# Fitting a nanobody to a Sphingomonas toxin

An arginine on one strand of a Sphingomonas toxin stands out in a site rich in aspartates and hydrophobic side chains. The toxin is the target, and the binder is a nanobody. All structures and outcomes here are computed by a prediction model, so real binding may differ.

Target: MRQLTILPDARDDLRAIEHYSIQEFGVAVADEYMNRIERALDRLLDYPESGPLYPGIRPPVRYLSVGSHHLFYDFDGQRITVARILHQATVPDDWL

Starting nanobody: EVQLVESGGGLVQAGGSLRLSCVASGITRSLVIVAWYRQPPGNERDWVATILAERISYADSVKGRFTVSRDNAKNTLYLQMNSLEPEDTATYYCWDFSRNIWGQGTLVTVSS

Numbering runs sequentially along each chain, and residues belong to the nanobody unless marked as the target's. Each variant is built on and compared with the baseline, the best design so far.

## CDR2 and the strand around target Asp74

Ser30 grazes target Asp9, Arg55 forms a salt bridge with target Asp74, and Asn100 rests on target Pro92. Would threonine in place of Ser30, lysine in place of Arg55 and aspartate in place of Asn100 be a predicted gain or loss for binding?

Result: A large predicted loss. No reliable pose emerges, so contacts cannot explain it.

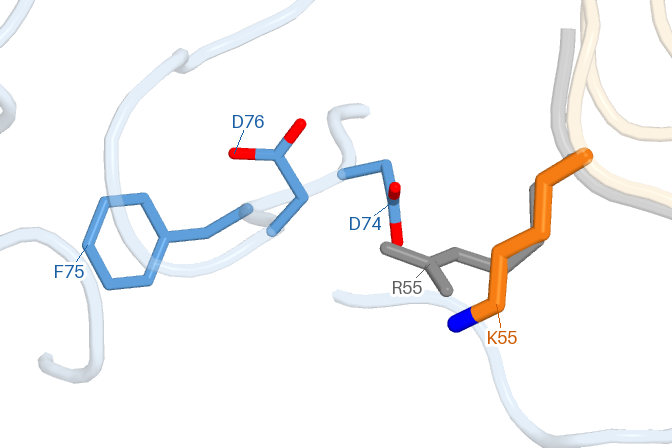
Lysine in place of Arg55 near target Asp74, with the old side chain gray, the new one orange and target residues blue. Dashes in these pictures mark polar contacts in a single prediction; a bond that most other predictions lack is treated as absent in the text.

Thr50 touches target Ile57 and hydrogen-bonds to the target Arg58 backbone, while Ser57 meets target Pro59. How does predicted affinity change with leucine in place of Thr50, serine in place of Arg55 and proline in place of Ser57?

Result: Predicted affinity falls sharply. The pose is uncertain, though losing a hydroxyl and a salt-bridging charge may contribute.

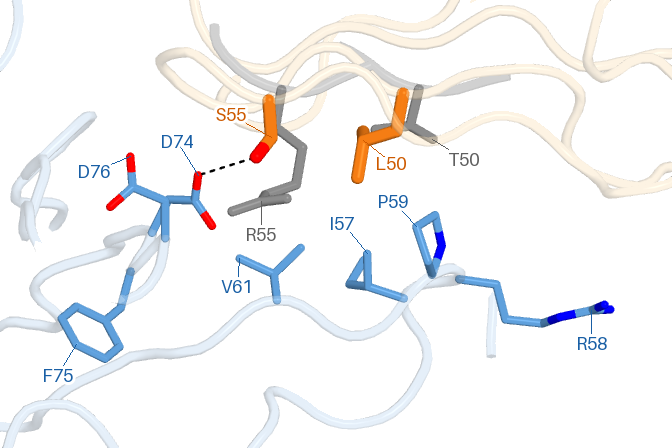
Leucine at 50 and serine at 55, near target Arg58 and Asp74.

Leu52 lies against target Val61 and Asp74. Would you expect arginine in place of Leu52, with tyrosine in place of Asn100, to destabilise the complex?

Result: Yes, it is likely much less stable. Arg52 pairs with target Asp74 and hydrogen-bonds to the backbone of target Pro59 and Pro60, and Tyr100 still meets target Pro92. Val32 loses target Ala83, so the polar gains may come at the expense of packing.

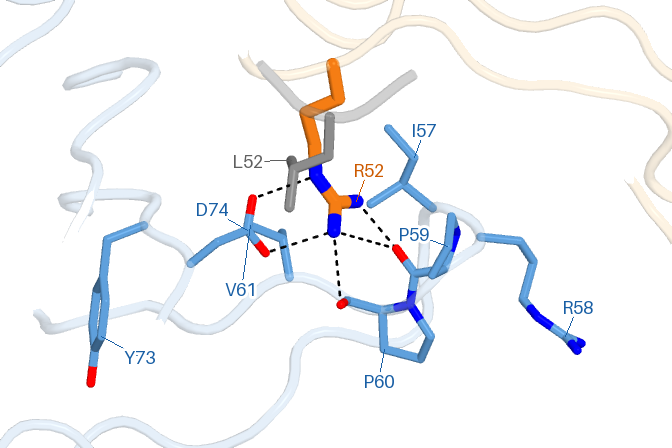
Arginine at 52, near target Pro59, Pro60 and Asp74.

Ile33 sits against target Ala83. Would one anticipate weaker predicted binding with leucine in place of Ile33, proline in place of Leu52 and lysine in place of Arg55?

Result: Yes, far weaker binding is predicted. The model cannot settle on a pose; proline may distort CDR2.

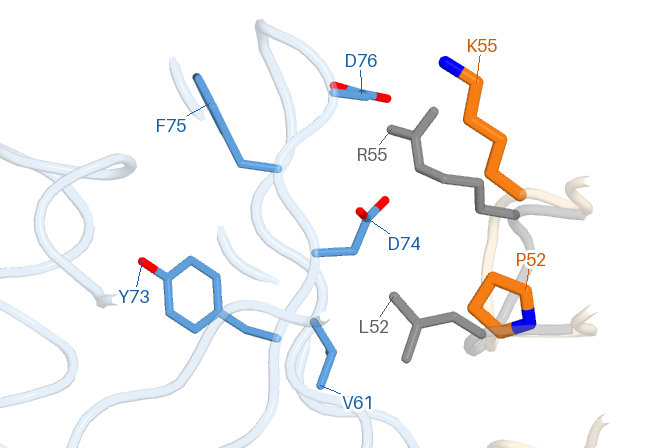
Proline at 52 and lysine at 55, laid onto the baseline pose near target Val61 and Asp74.

Next to Leu52, Ala53 brushes target Leu7, Thr81 and Ala83. Would phenylalanine in place of Leu52 and glycine in place of Ala53 alter predicted binding?

Result: Yes, it is predicted to strengthen, and both mutations enter the baseline. Phe52 keeps the old contacts and adds target Phe72, Tyr73 and Ala83, while Gly53 only skims target Leu7. The ring probably fills this largely hydrophobic patch better, perhaps with room from glycine.

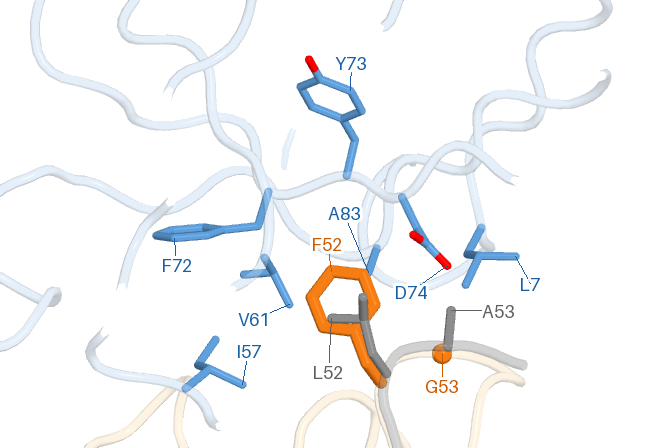
Phenylalanine at 52 and glycine at 53, near target Leu7, Val61, Phe72 and Tyr73.

Starting from those contacts, do methionine in place of Phe52 and serine in place of Gly53 favour or disfavour predicted binding?

Result: They strongly disfavour it in the model. Met52 misses target Phe72 and Ala83, Ser53 grazes target Leu7 and Thr81, and Ile33 loses target Arg84. A flexible chain seems a poor substitute for the broad ring.

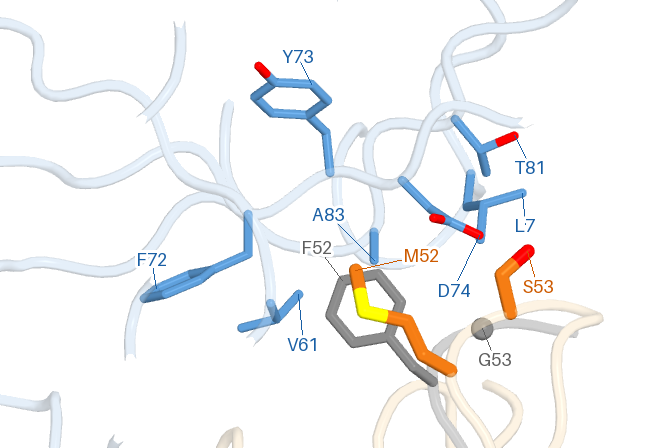
Methionine at 52 and serine at 53, near target Leu7, Val61 and Phe72.

Ser30 now hydrogen-bonds to target Asp9, and Ser57 still meets target Pro59. Would valine in place of Ser30, leucine in place of Phe52 and aspartate in place of Ser57 be a predicted gain or loss?

Result: A heavy predicted loss, with no dependable pose. Giving up both the hydroxyl and the ring is a plausible cause.

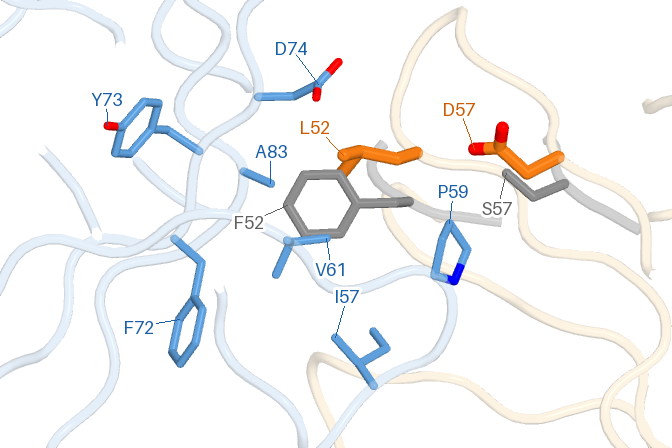
Leucine at 52 and aspartate at 57, near target Pro59 and Phe72.

## CDR1 and the neighbouring hydrophobic surface

Val32 touches target Asp9, Ala83 and Arg84, and Phe97 covers target Tyr54, Ile57, Phe72 and Leu86. What happens to predicted affinity with leucine in place of both Val32 and Phe52, and methionine in place of Phe97?

Result: Predicted affinity drops steeply. The nanobody shifts: Leu32 moves to target Thr90, Leu52 loses target Tyr73 and Asp74, and Met97 retains only target Ile57. Removing two rings probably loosens the hydrophobic core.

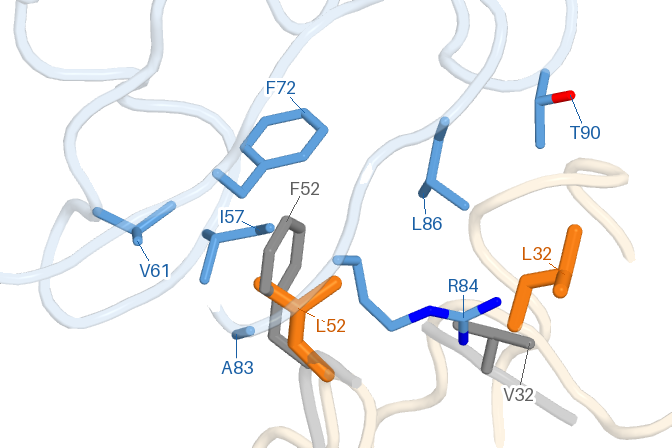
Leucine at 32 and 52, with the old binder laid onto the new pose near target Phe72, Arg84 and Thr90.

Ser30 and Val32 both contact target Asp9, and Arg55 pairs with target Asp74. Would you expect lysine in place of Ser30, glutamate in place of Val32 and methionine in place of Arg55 to destabilise the complex?

Result: Yes, severe destabilisation is likely. In a shifted pose, Lys30 finds no stable partner, Glu32 meets target Pro8, and Met55 touches target Asp74 without a salt bridge. Target Asp9 may repel the glutamate.

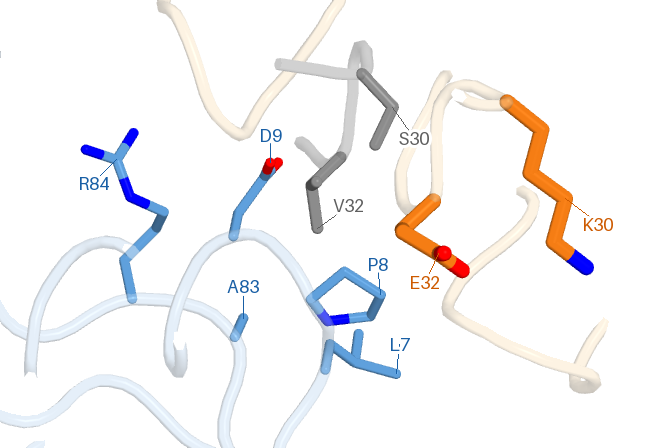
Lysine at 30 and glutamate at 32, near target Pro8 and Asp9.

Ser30 and Phe52 each touch a target aspartate. Would one anticipate weaker predicted binding with arginine in place of both?

Result: Yes, weaker binding is predicted. Arg30 forms a salt bridge with target Asp9, and Arg52 with target Asp74, but position 52 loses target Phe72, Tyr73 and Ala83. The charge pairs apparently cannot repay that packing.

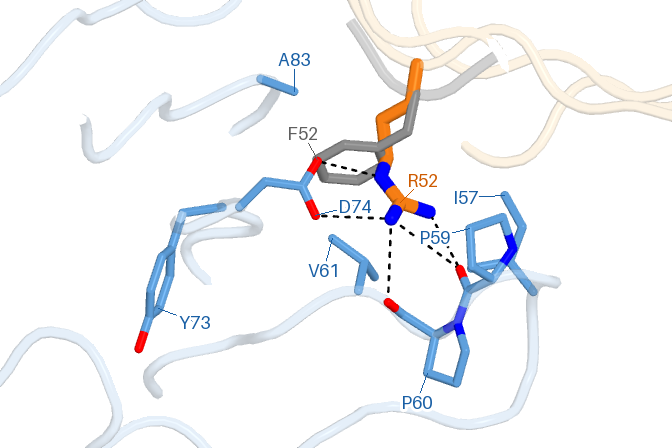
Arginine at 52, near target Val61, Tyr73 and Asp74.

Thr50 retains its bond to the target Arg58 backbone, and Ser30 and Val32 adjoin target Asp9. Would asparagine in place of Ser30, tyrosine in place of Val32 and arginine in place of Thr50 alter predicted binding?

Result: Yes, it is predicted to be far weaker. No trustworthy pose is found, though the larger side chains may crowd the interface.

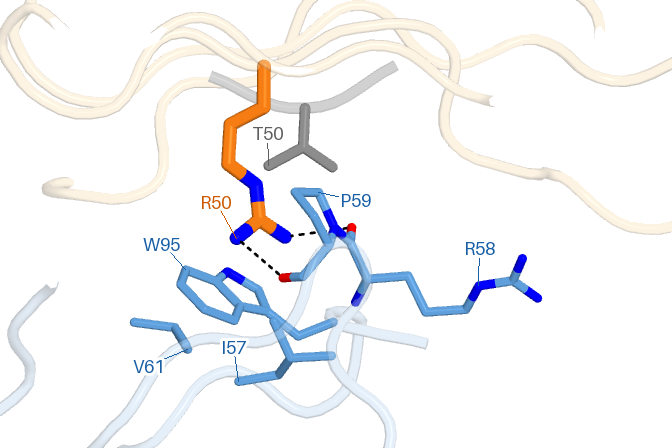
Arginine at 50, near target Ile57, Arg58 and Pro59.

Val32 and Phe52 both lean on target Ala83. Do serine in place of Val32 and valine in place of Phe52 favour or disfavour predicted binding?

Result: The model finds them highly unfavourable. Ser32 hydrogen-bonds to target Asp9 and the target Ala83 backbone, but Val52 hardly reaches the target. The vacated space probably outweighs the new bonds.

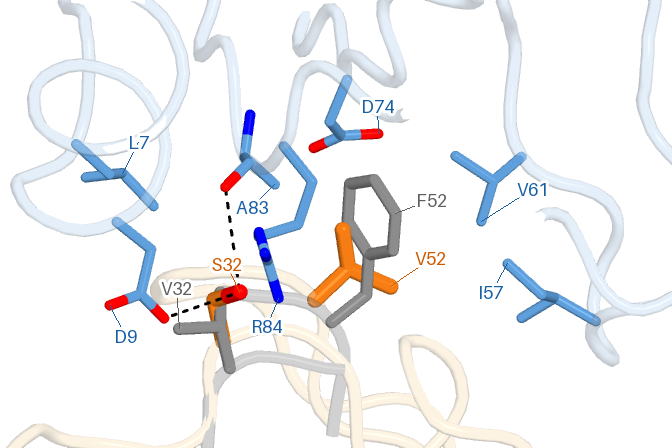
Serine at 32 and valine at 52, near target Asp9, Val61 and Ala83.

Phe52 spans its patch, and Ser57 rests on target Pro59. Would leucine in place of Phe52 and lysine in place of Ser57 be a predicted gain or loss?

Result: A large predicted loss. Without a credible pose, the two effects cannot be separated.

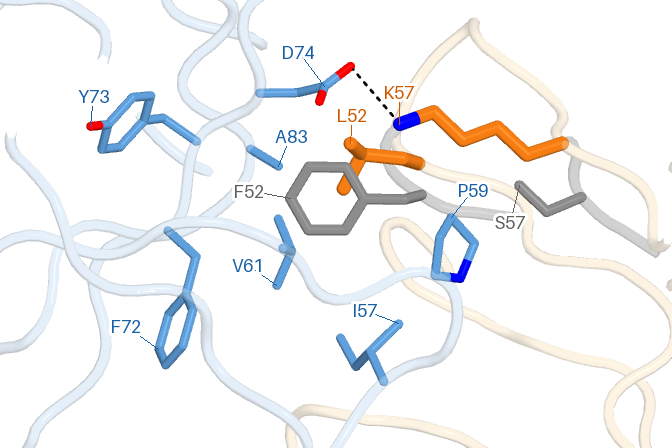
Leucine at 52 and lysine at 57, near target Pro59 and Phe72.

Ser30 bonds to target Asp9, and Phe52 reaches target Phe72. How does predicted affinity respond to glycine in place of Ser30 and arginine in place of Phe52?

Result: Predicted affinity falls. Gly30 loses the hydrogen bond, and Arg52 again trades packing for polar contacts. The decline with either arginine or glycine at 30 suggests that the missing ring matters.

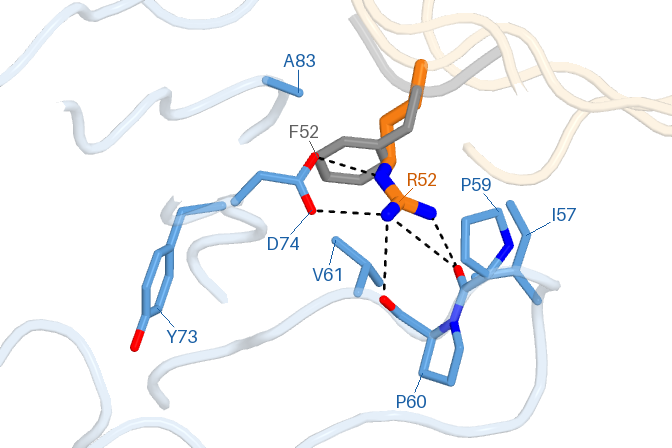
Arginine at 52, near target Pro59, Pro60 and Asp74.

## Around target Arg84 and Asp9

Ile56 has no lasting target contact, and Arg99 lies near the like-charged target Arg84. Would you expect leucine in place of Ile56 and serine in place of Arg99 to destabilise the complex?

Result: No, it is likely stabilised, and both mutations join the baseline. Neither new residue steadily contacts the target, but Arg29 gains packing on target Arg84 and a hydrogen bond to the target Asp12 backbone. Relief of charge repulsion is a plausible reason, though the mutations are not tested separately.

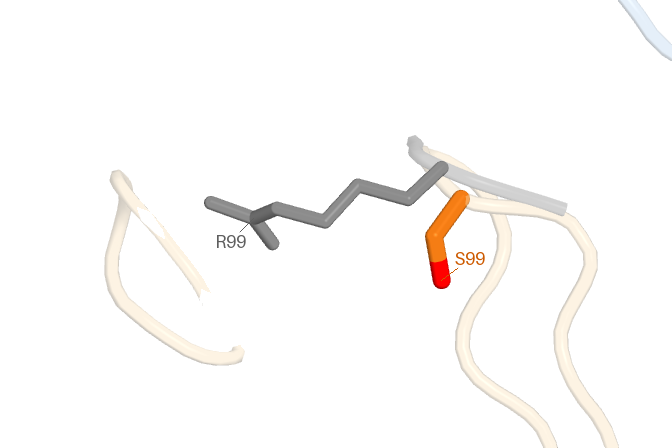
Serine at 99, with no target residue close enough to be drawn.

Arg29 also touches target Asp9 and forms a salt bridge with target Asp13, while Ser30 bonds to target Asp9. Would one anticipate weaker predicted binding with phenylalanine in place of Arg29 and threonine in place of Ser30?

Result: Yes, weaker binding is predicted. Thr30 preserves the hydrogen bonds, but Phe29 touches only target Arg84. This acidic helix probably suits a positive charge better than a ring.

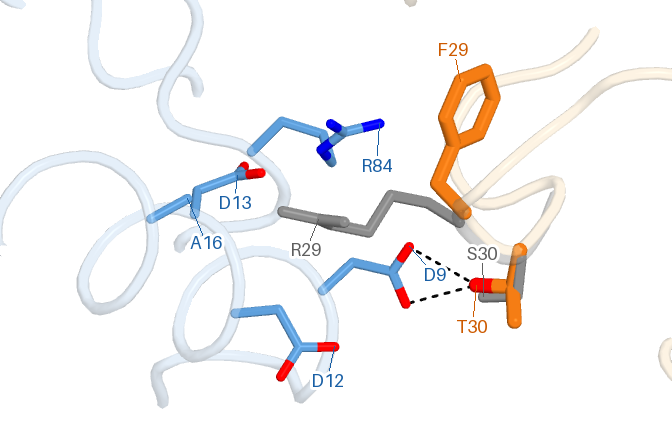
Phenylalanine at 29 and threonine at 30, near target Asp9, Asp12, Asp13 and Arg84.

Ser30 bonds to target Asp9, Val32 now touches only target Arg84, and Val34 has no regular partner. Would threonine in place of both Ser30 and Val32, with alanine in place of Val34, alter predicted binding?

Result: Yes, it is predicted to strengthen, and all three mutations are kept. Both threonines hydrogen-bond to target Asp9, and Thr32 also packs against target Ala83 and Arg84. Ala34 makes no steady contact. Threonine probably suits position 32 by adding a hydroxyl to a valine-like shape, although its contribution is not isolated.

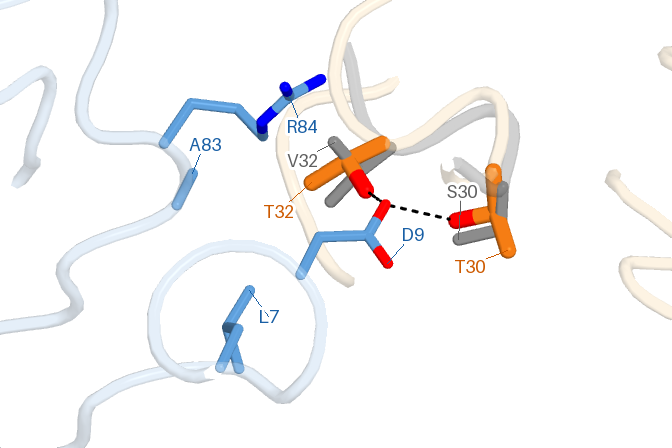
Threonine at 30 and 32, near target Asp9, Ala83 and Arg84.

## What the target wants

That last variant is the best overall, with a confidently modelled interface and far better predicted binding than the start.

Final nanobody: EVQLVESGGGLVQAGGSLRLSCVASGITRTLTIAAWYRQPPGNERDWVATIFGERLSYADSVKGRFTVSRDNAKNTLYLQMNSLEPEDTATYYCWDFSSNIWGQGTLVTVSS

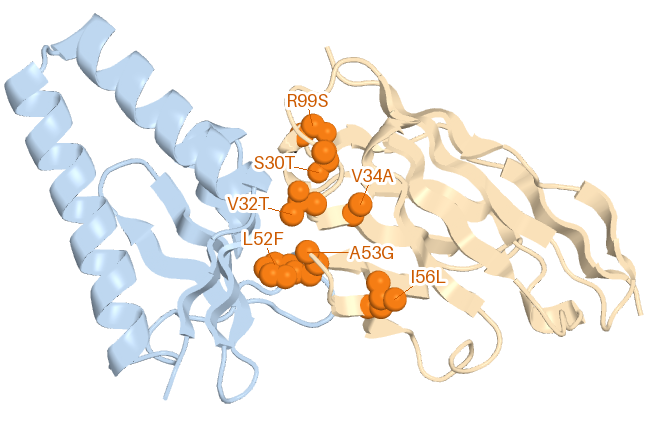
The final complex, with the target pale blue, the binder pale orange and side chains that differ from the start as orange spheres.

The predictions favour an aromatic core, with Phe52 against target Val61, Phe72, Tyr73 and Ala83, and Phe97 against target Tyr54, Ile57, Phe72 and Leu86. Around it, they favour small hydroxyl-bearing side chains at 30 and 32 for target Asp9, and arginines at 29 and 55 for target Asp13 and Asp74. Trp47 and Thr50 hold the target Arg58 backbone, and Ser98 bonds to target Arg84, beside a neutral residue at 99.

The predictions argue against trading the ring at 52 for a smaller or charged side chain, removing the charge at 29, or placing bulk or negative charge at 32. Because mutations come in groups, each single-position preference remains an inference.